Side-chain swaps in a minibinder against a Sphingomonadales DUF3574 protein

The target was a DUF3574 domain-containing protein from Sphingomonadales.

Target sequence: MEYTHISRIYFGMAIPSGGAVSKEDWAAFEAENIAAYFPDGYTVLPAEGAWRDTDTGQTIHEPTIVVEVAHDGSAQTQAAIRIVATIYKTLFHQQAVMVQTARAEVGFI

Starting binder sequence: MSKKLSKEEREEVEKLIKEVDELLEIAENLFEQFMEENPDKKDKKEFQKIIMKIQLALLKLYKKLEKMLAAQ

Predicted structure:
Amino acid sequence: MEYTHISRIYFGMAIPSGGAVSKEDWAAFEAENIAAYFPDGYTVLPAEGAWRDTDTGQTIHEPTIVVEVAHDGSAQTQAAIRIVATIYKTLFHQQAVMVQTARAEVGFI
Amino acid sequence: MSKKLSKEEREEVEKLIKEVDELLEIAENLFEQFMEENPDKKDKKEFQKIIMKIQLALLKLYKKLEKMLAAQ
């Protein structure tokens, strides 16, 4: 695989109906889904997200886990990213999952 | 070295890629529908395993088809 792209998938931990994605729920999701769809490797980055709720006008903070994947920009890999995001969105009742993809020079030293 | 595909063979591979894309979309829609409509956690987990097998097989096929086009 020639690595020419980096994708980041942003997994927010708040659940709109109430509650949050637990540490155990994330560990299971990662083991069962992230590892299966990105067998060549990925990086997990803990983060904090903040965004404005347009209904209330207030800033909402939520723990966020970012999964970073280096890849070749193939349509197959883009489909895998979409599938994983859709699974998370469905399982944890998210309104959306943000995905960022950029071209990058990726090297291993 | 791989032989170049004929024009007809290339068009056939591109058609197969579109069919794989359509099947992946169908699998995603079935997953979303089933998870929303079914309350039983055991049935949801079993269905997800089935859909995952299908999705992973389709992604493997997708990768092979893309390699065939990239050899051009």

All structures and binding outcomes described here were computed predictions, and none was measured experimentally.

The first round made the binder swaps M35→Q/L56→I/Y62→F. M35 had rested on target T90, L56 on target A36 and Y37, and Y62 on target A75 and Q76. In the prediction, the swaps appeared to impair binding severely, and the starting binder remained the working design. The variant could not be placed reliably on the target. With three packing residues altered together, the cause could not be singled out.

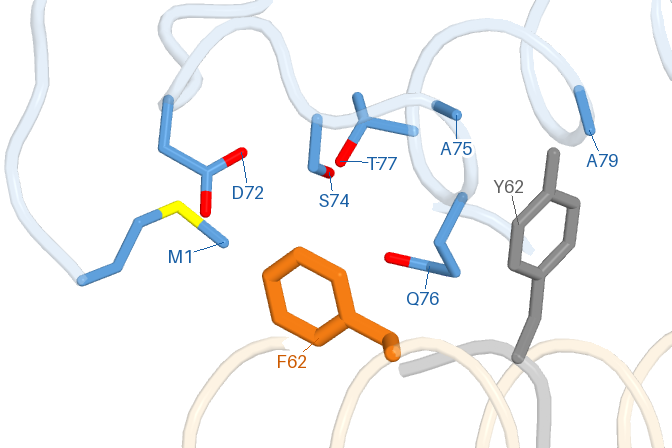
Binder Y62→F overlaid on the starting pose near target S74, A75, Q76 and A79, with the old side chain gray, the new one orange and target residues blue. Here and below, any dashes link polar atoms that lie close in one sampled model; some don't hold up in repeat predictions, and the text doesn't count them.

Round 2 tested M52→I/E66→S. Binder M52 had lain against target Y37, while E66 had touched target A75 and hydrogen-bonded to the backbone of A75 and Q76. For predicted binding, the pair was detrimental, and it was dropped. I52 still met Y37, but S66 only grazed Q76, probably being too short to reach the backbone. Hydrogen bonds from binder E28 to target T86 and from binder Q48 to target N33 also disappeared.

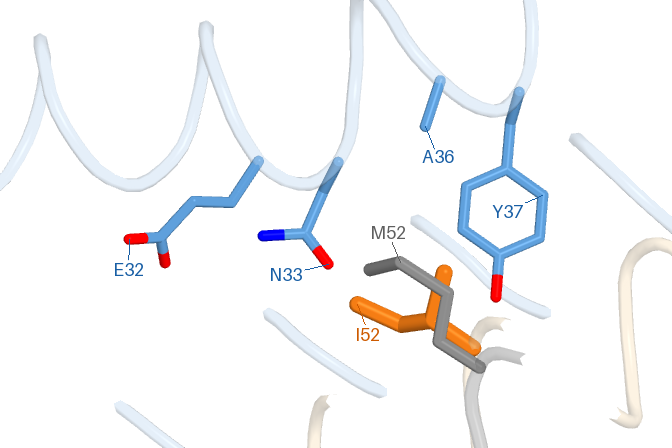
Binder M52→I beside target E32, N33, A36 and Y37.

Round 3 introduced E32→P/L59→R. Binder E32 had touched target T86, and L59 had nestled among target Y37, Q76, A79, A80 and I83. With these swaps in place, the binder was predicted to fall far short of the working design, which was retained. No dependable pose emerged. Either swap offered a plausible cause, since proline disrupts helical hydrogen bonding and arginine would bring a charge into a largely nonpolar pocket.

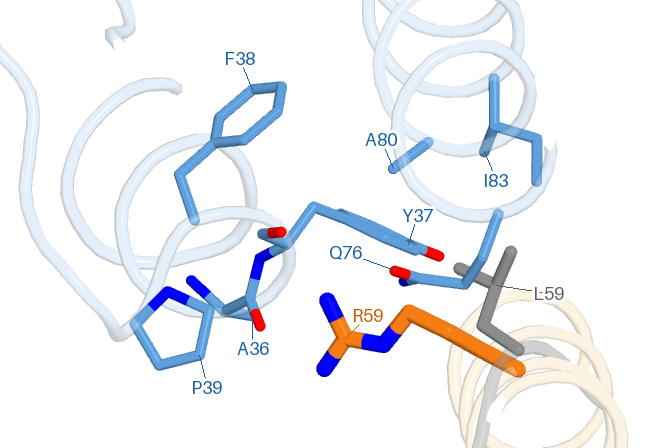
Binder L59→R overlaid on the starting pose near target Y37, Q76, A80 and I83.

Round 4 made E32→I/M52→N, replacing the binder residues that had contacted target T86 and Y37, respectively. The pair appeared to improve predicted binding, and the variant became the working design. I32 kept the T86 contact, while N52 packed against Y37 and formed hydrogen bonds to target N33 and Y37. Binder E28 stopped packing against target R82 but retained its salt bridge. The amide probably suited its polar neighbors, although the isoleucine may also have contributed.

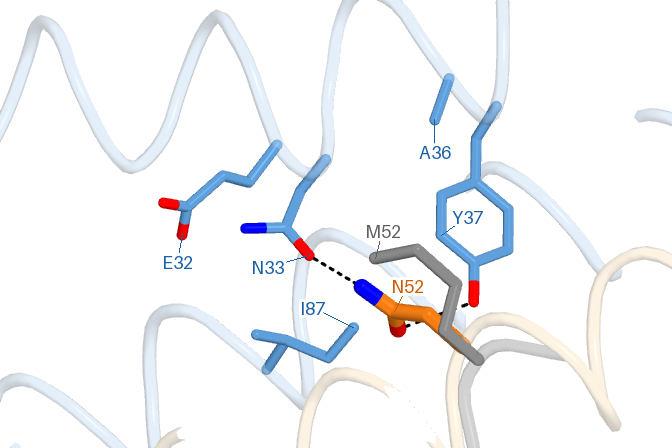
Binder M52→N among target E32, N33, A36, Y37 and I87.

Round 5 tried N52→D/Y62→L. Binder N52 had hydrogen-bonded to target N33 and Y37, and Y62 had covered target A75 and Q76. For modelled binding, the combination was highly detrimental, and it was discarded. The position of the binder became uncertain. Aspartate resembles asparagine in shape but lacks its hydrogen-bond donor, and its charge may have been repelled by the nearby target E32. Loss of the aromatic ring at binder position 62 could also have mattered.

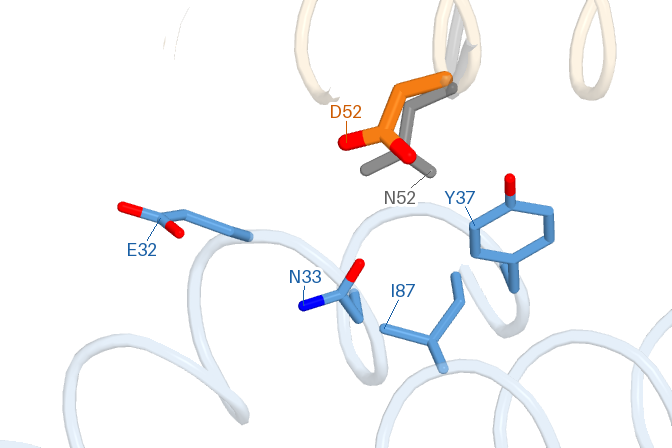
Binder N52→D overlaid on the working design's pose near target E32, N33, Y37 and I87.

Round 6 combined E28→R/K63→M/E66→M. Binder E28 had formed a salt bridge with target R82 and a hydrogen bond with T86. K63 had touched target Q76, and E66 had engaged the target backbone at A75 and Q76. So altered, the binder was predicted to underperform the working design and was set aside. It adopted a different pose, with R28 against target H93, Q94 and Q95, M63 on target I83, and M66 on target A79, R82 and I83. Reversing the charge opposite R82 and removing the backbone hydrogen bonds probably made the original placement less favorable.

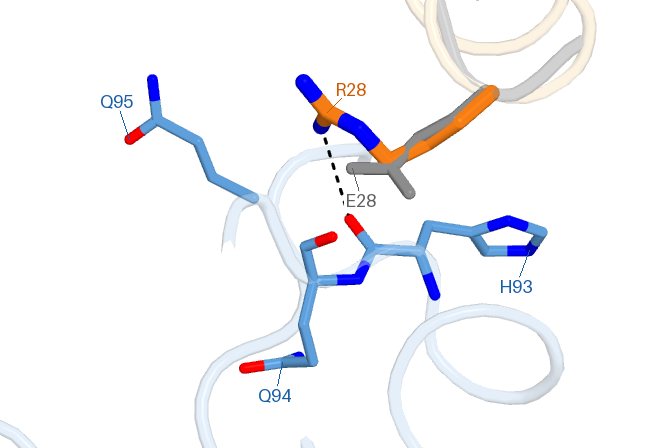
Binder E28→R near target H93, Q94 and Q95, with the earlier binder laid onto the variant's pose.

Round 7 examined I32→M/L56→I/E66→D. Binder I32 had rested on target T86, L56 on target A36 and Y37, and E66 against the target backbone at A75 and Q76. The swaps appeared to weaken computed binding and were not kept. M32 and I56 retained their partners, and binder N52 gained a hydrogen bond to the backbone of target E32. D66, however, only brushed Q76, suggesting that the same charge on a shorter side chain could not replace glutamate.

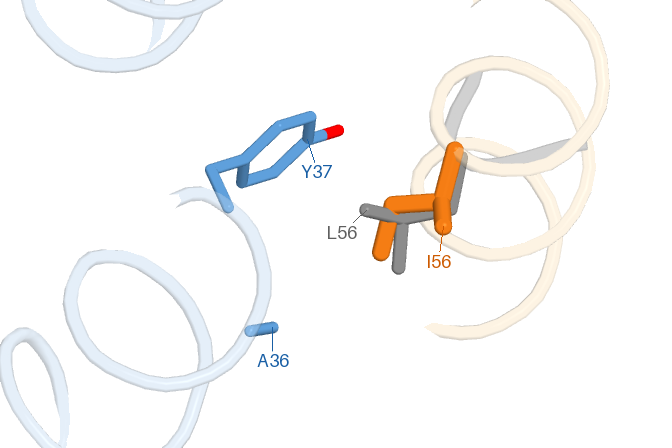
Binder L56→I beside target A36 and Y37.

Round 8 made F31→D/L59→I. Binder F31 had packed against target I87, T90 and L91, and L59 against target Y37, Q76, A80 and I83. For predicted binding, the pair was very damaging, so the working design stood. No trustworthy complex was obtained. Burying a carboxylate against a hydrophobic patch was likely to be costly, and isoleucine, which branches closer to the backbone, may have fitted the leucine pocket poorly.

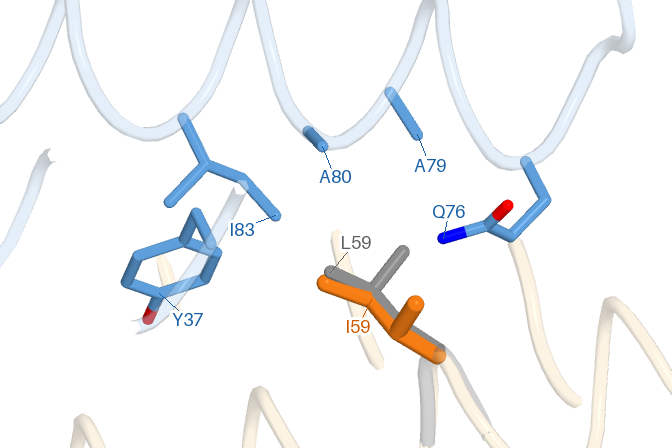
Binder L59→I overlaid on the working design's pose among target Y37, Q76, A79, A80 and I83.

Round 9 introduced M1→S/Q48→H/Q55→A. Binder M1 had made no lasting target contact, Q48 had hydrogen-bonded to target N33, and Q55 had touched target Y37 and I83, with a hydrogen bond to Y37. With these swaps in place, the binder was predicted to outbind the working design, which it replaced. S1 remained free of steady contacts, H48 kept the N33 bond while also packing against target I87, and A55 touched only Y37. On the binder's first helix, D21 gained a salt bridge to target R82, L24 reached target I83, and E28 packed against R82 again. The small alanine may have let that helix settle closer, though its effect could not be separated from that of the histidine.

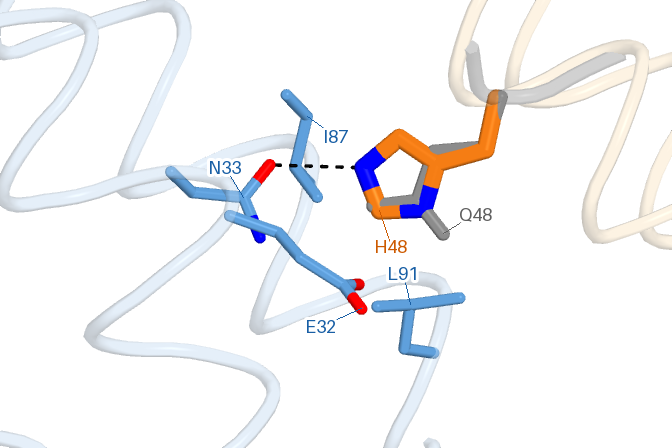
Binder Q48→H near target E32, N33, I87 and L91.

Round 10 tested D21→Y/H48→Y/E66→Y. Binder D21 had paired with target R82, H48 had met target N33 and I87, and E66 had hydrogen-bonded to the target backbone at A75 and Q76. The tyrosines appeared to impair predicted binding greatly and were not carried forward. Y48 kept the N33 bond and spread over target E32, N33, I87 and L91, but Y21 only skimmed R82 and Y66 only skimmed Q76. Binder N52 also lost its bond to the target backbone and its packing on target Y37. The broader contact at position 48 apparently could not repay these losses.

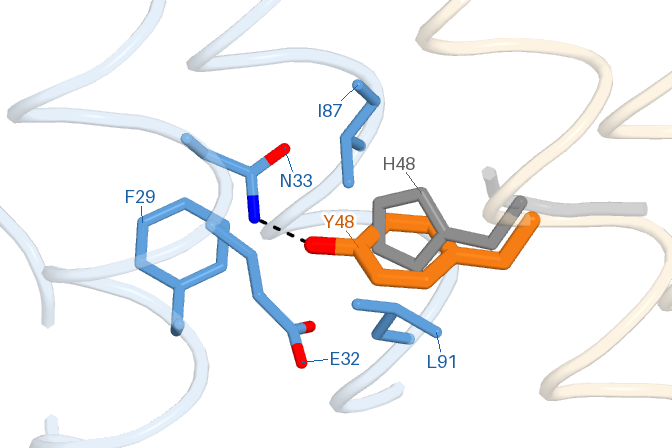
Binder H48→Y among target F29, E32, N33, I87 and L91.

Round 11 tried H48→F/A55→V. Binder H48 had hydrogen-bonded to target N33 and touched I87, and A55 had sat against target Y37. For modelled binding, the pair was strongly detrimental, and it was abandoned. F48 packed against target I87 and L91 but could not hydrogen-bond to N33, while V55 touched target Y37 and I83. Binder M35 reached L91, but binder D21 lost its salt bridge and E28 its packing with target R82. The bulkier valine may have nudged the first helix away.

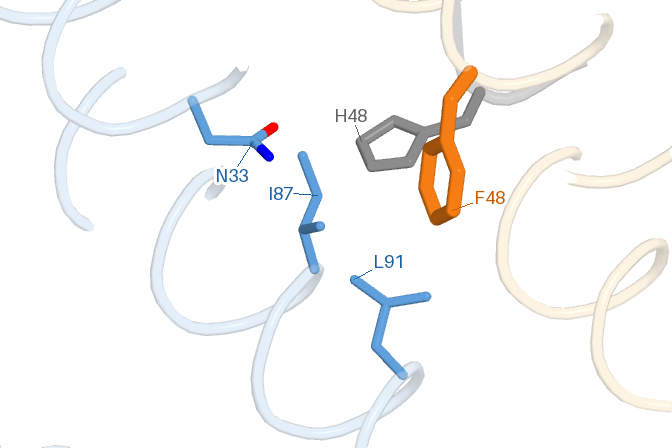
Binder H48→F beside target N33, I87 and L91.

Round 12 combined E28→N/F31→I/H48→N. Binder E28 had engaged target R82, I83 and T86, F31 had covered target I87, T90 and L91, and H48 had met target N33 and I87. This binder was predicted to lag far behind the working design and was not adopted. N28 held the T86 hydrogen bond but had no charge to offer R82, I31 touched only T86 and I87, and N48 made only glancing contacts. Binder D21 and L24 lost their interactions too. The smaller side chains probably left the surface poorly filled.

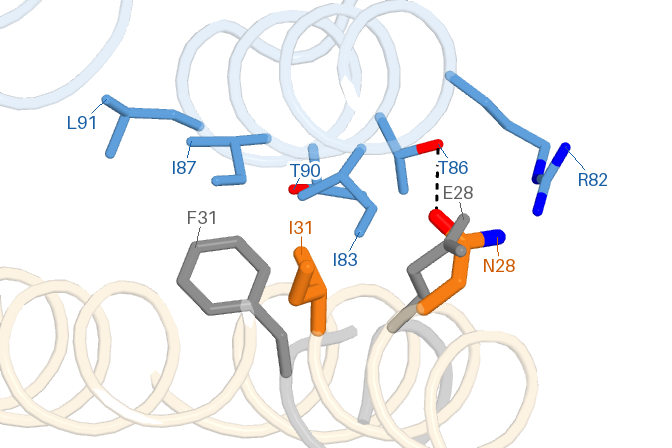
Binder E28→N/F31→I against target R82, I83, T86, I87, T90 and L91.

Round 13 made I50→A/A57→G in the binder's second helix, where neither residue had touched the target consistently. The swaps appeared to have little or no effect on predicted binding, and the working design was left unchanged. The new residues also stayed clear of the target, which probably explained the tolerance.

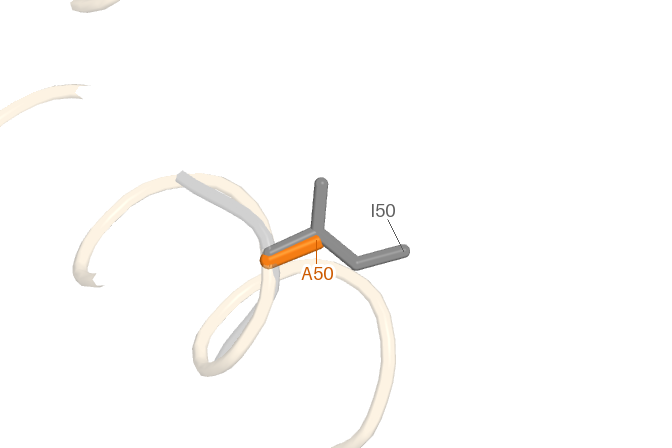
Binder I50→A, with no target residue close enough to be drawn.

Round 14 examined I32→L/L56→I/E66→M. Binder I32 had contacted target T86, L56 had contacted target A36 and Y37, and E66 had hydrogen-bonded to the target backbone at A75 and Q76. For computed binding, the set was severely detrimental, and it was dropped. I56 kept its partners, but L32 left T86 and only grazed target T90, while M66 scarcely reached Q76. Binder D21 and L24 lost their hold on target R82 and I83. Methionine's inability to replace the glutamate's hydrogen bonds was a likely contributor.

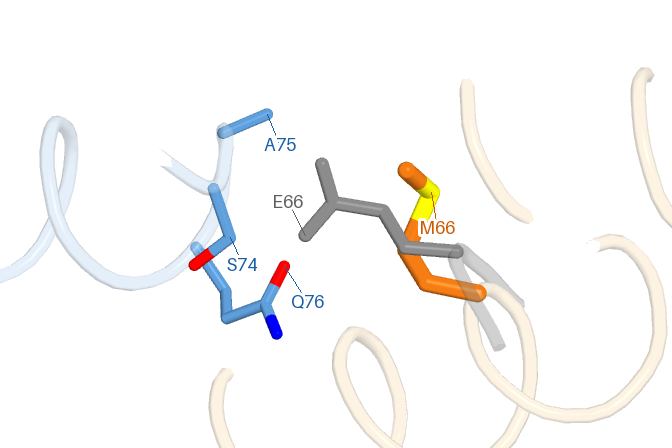
Binder E66→M near target S74, A75 and Q76.

Round 15 introduced E25→A/E36→A. Binder E25 had only brushed target R82, and binder E36 had had no regular partner. With the alanines in place, the binder was predicted roughly to match the working design, which was retained. Neither alanine contacted the target steadily, although binder M35 gained a contact with target L91. These peripheral glutamates apparently contributed little to the interface.

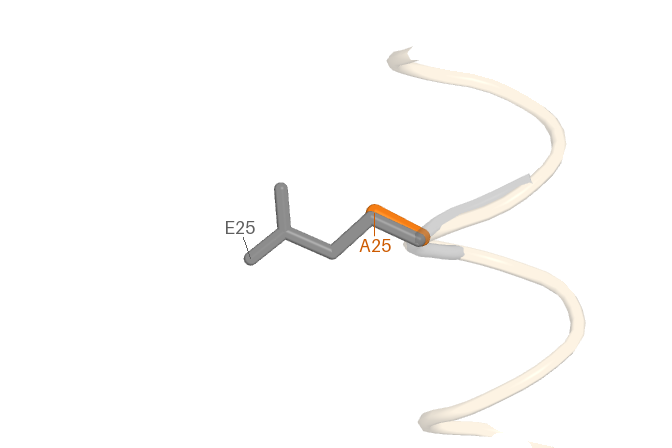
Binder E25→A, with no target residue within drawing range.

Round 16 tested L24→M/Y62→E/E66→D. Binder L24 had packed against target I83, while Y62 and E66 had both lain against target A75 and Q76. The swaps appeared to reduce predicted binding sharply and were discarded. The variant found no well-defined position on the target. Removing the aromatic ring while shortening the neighboring glutamate may have released that end of the second helix, though a role for M24 could not be excluded.

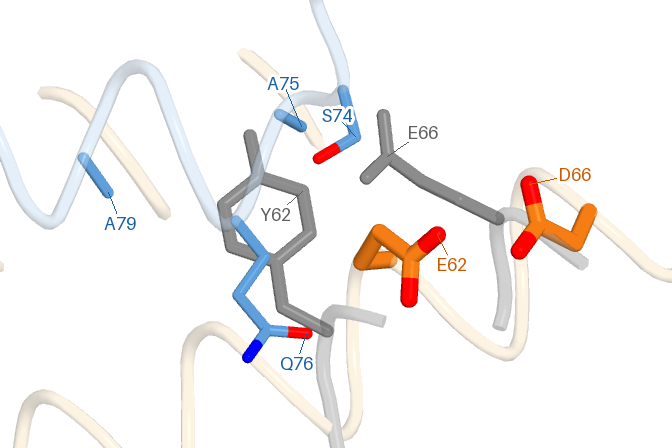
Binder Y62→E/E66→D near target S74, A75, Q76 and A79.

Round 17 tried L56→E/Y62→H/E66→R. Binder L56 had covered target A36 and Y37, and Y62 and E66 had contacted target A75 and Q76. For modelled binding, the combination was highly unfavorable, so the working design stood. E56 hardly touched A36 and Y37, H62 met only Q76, and R66 made no backbone hydrogen bonds. Binder D21 and L24 again lost their interactions. Glutamate probably suited the nonpolar patch poorly, and arginine could not accept hydrogen bonds as the carboxylate at position 66 presumably had.

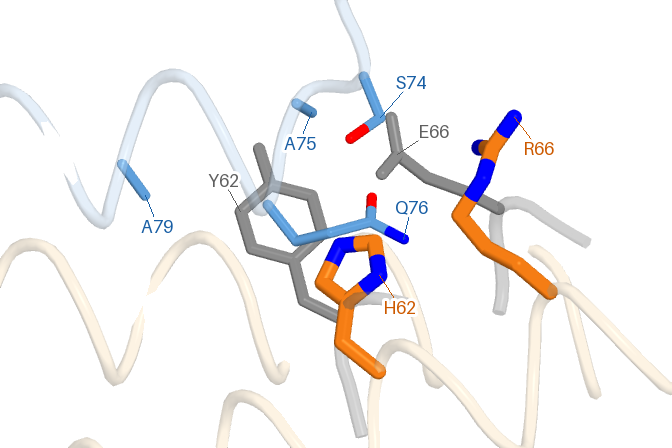
Binder Y62→H/E66→R beside target S74, A75, Q76 and A79.

Round 18 made L24→V/E28→D/K63→M. Binder L24 had touched target I83, E28 had engaged target R82, I83 and T86, and K63 had rested on target Q76. With these swaps, the binder was predicted to underperform the working design by a wide margin and was set aside. Its pose was too uncertain to interpret. Shortening two side chains on the same face of the first helix may have put their partners out of reach.

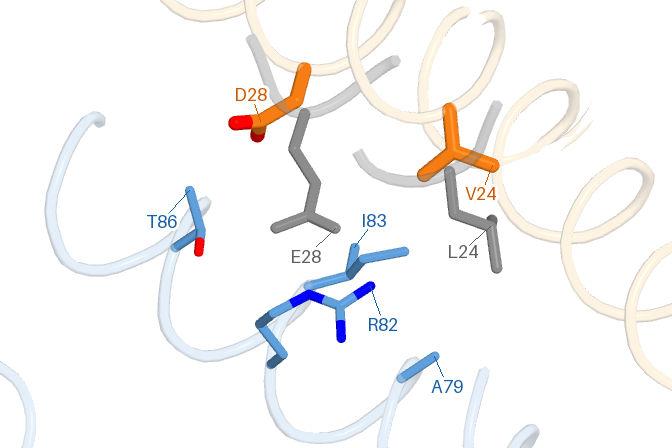
Binder L24→V/E28→D near target A79, R82, I83 and T86.

Round 19 combined E28→D/I32→V/H48→R. Binder E28 had bonded to target R82 and T86, I32 had packed against T86, and H48 had met target N33 and I87. The swaps appeared to impair predicted binding severely and were not kept. D28 lost both the salt bridge and the hydrogen bond, and V32 only grazed target T86 and T90. R48 formed a salt bridge with target E32 in place of the histidine's contacts. As at position 66, the reach of the glutamate seemed to matter as well as its charge.

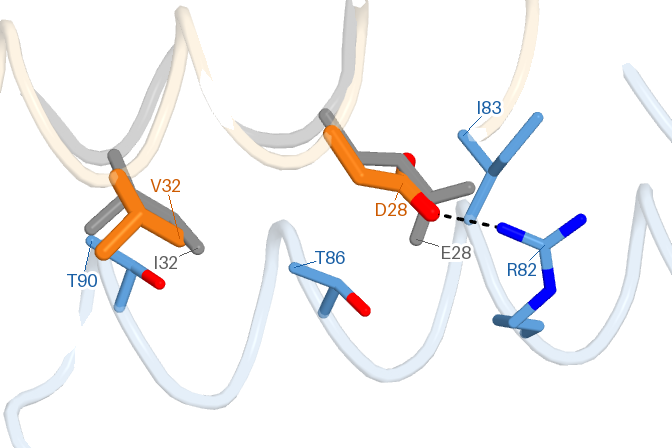
Binder E28→D/I32→V against target R82, I83, T86 and T90.

The best design overall was that of round 9, which carried M1→S/E32→I/Q48→H/M52→N/Q55→A. Its interface was modelled with confidence, and it was predicted to bind far better than the starting binder.

Final binder sequence: SSKKLSKEEREEVEKLIKEVDELLEIAENLFIQFMEENPDKKDKKEFHKIINKIALALLKLYKKLEKMLAAQ

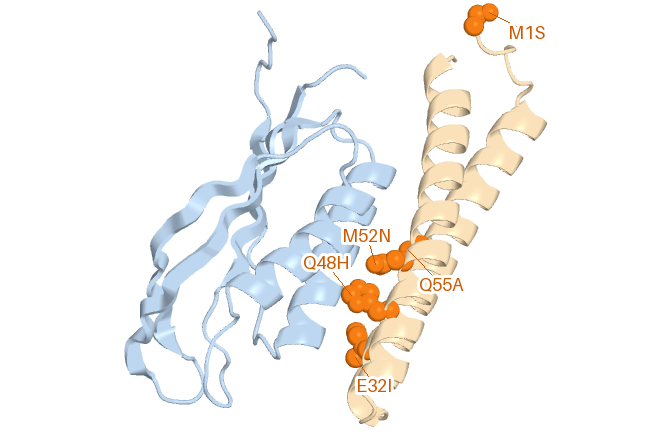
The final complex, with the target pale blue, the binder pale orange and the side chains that differ from the start as orange spheres.

Because the swaps always came in groups, preferences at individual positions remained inferences. The predictions favored a hydrophobic center spread over two binder helices. On the first, F31 covered target I87, T90 and L91, supported by L24 on target I83, I32 on T86 and M35 on T90. On the second, L59 filled the pocket among target Y37, Q76, A79, A80 and I83, L56 covered target A36 and Y37, and a small A55 sat against Y37. Aromatic Y62 lay over target A75 and Q76, with binder K63 alongside.

Around this center, the predictions favored polar side chains of precise length. Binder D21 and E28 paired with target R82, with E28 also bonding to T86, and binder E66 reached the target backbone at A75 and Q76. Binder H48 combined a hydrogen bond to target N33 with packing on I87, while the neutral amide of N52 bonded to target N33, Y37 and the backbone of target E32.

The predictions disfavored variants that shortened or replaced binder E28 or E66, put charges at positions 31, 52, 56 or 59, replaced Y62 or H48, or placed proline at position 32. Binder positions 25, 36, 50 and 57, outside the main contact surface, accepted smaller residues with little change in predicted binding.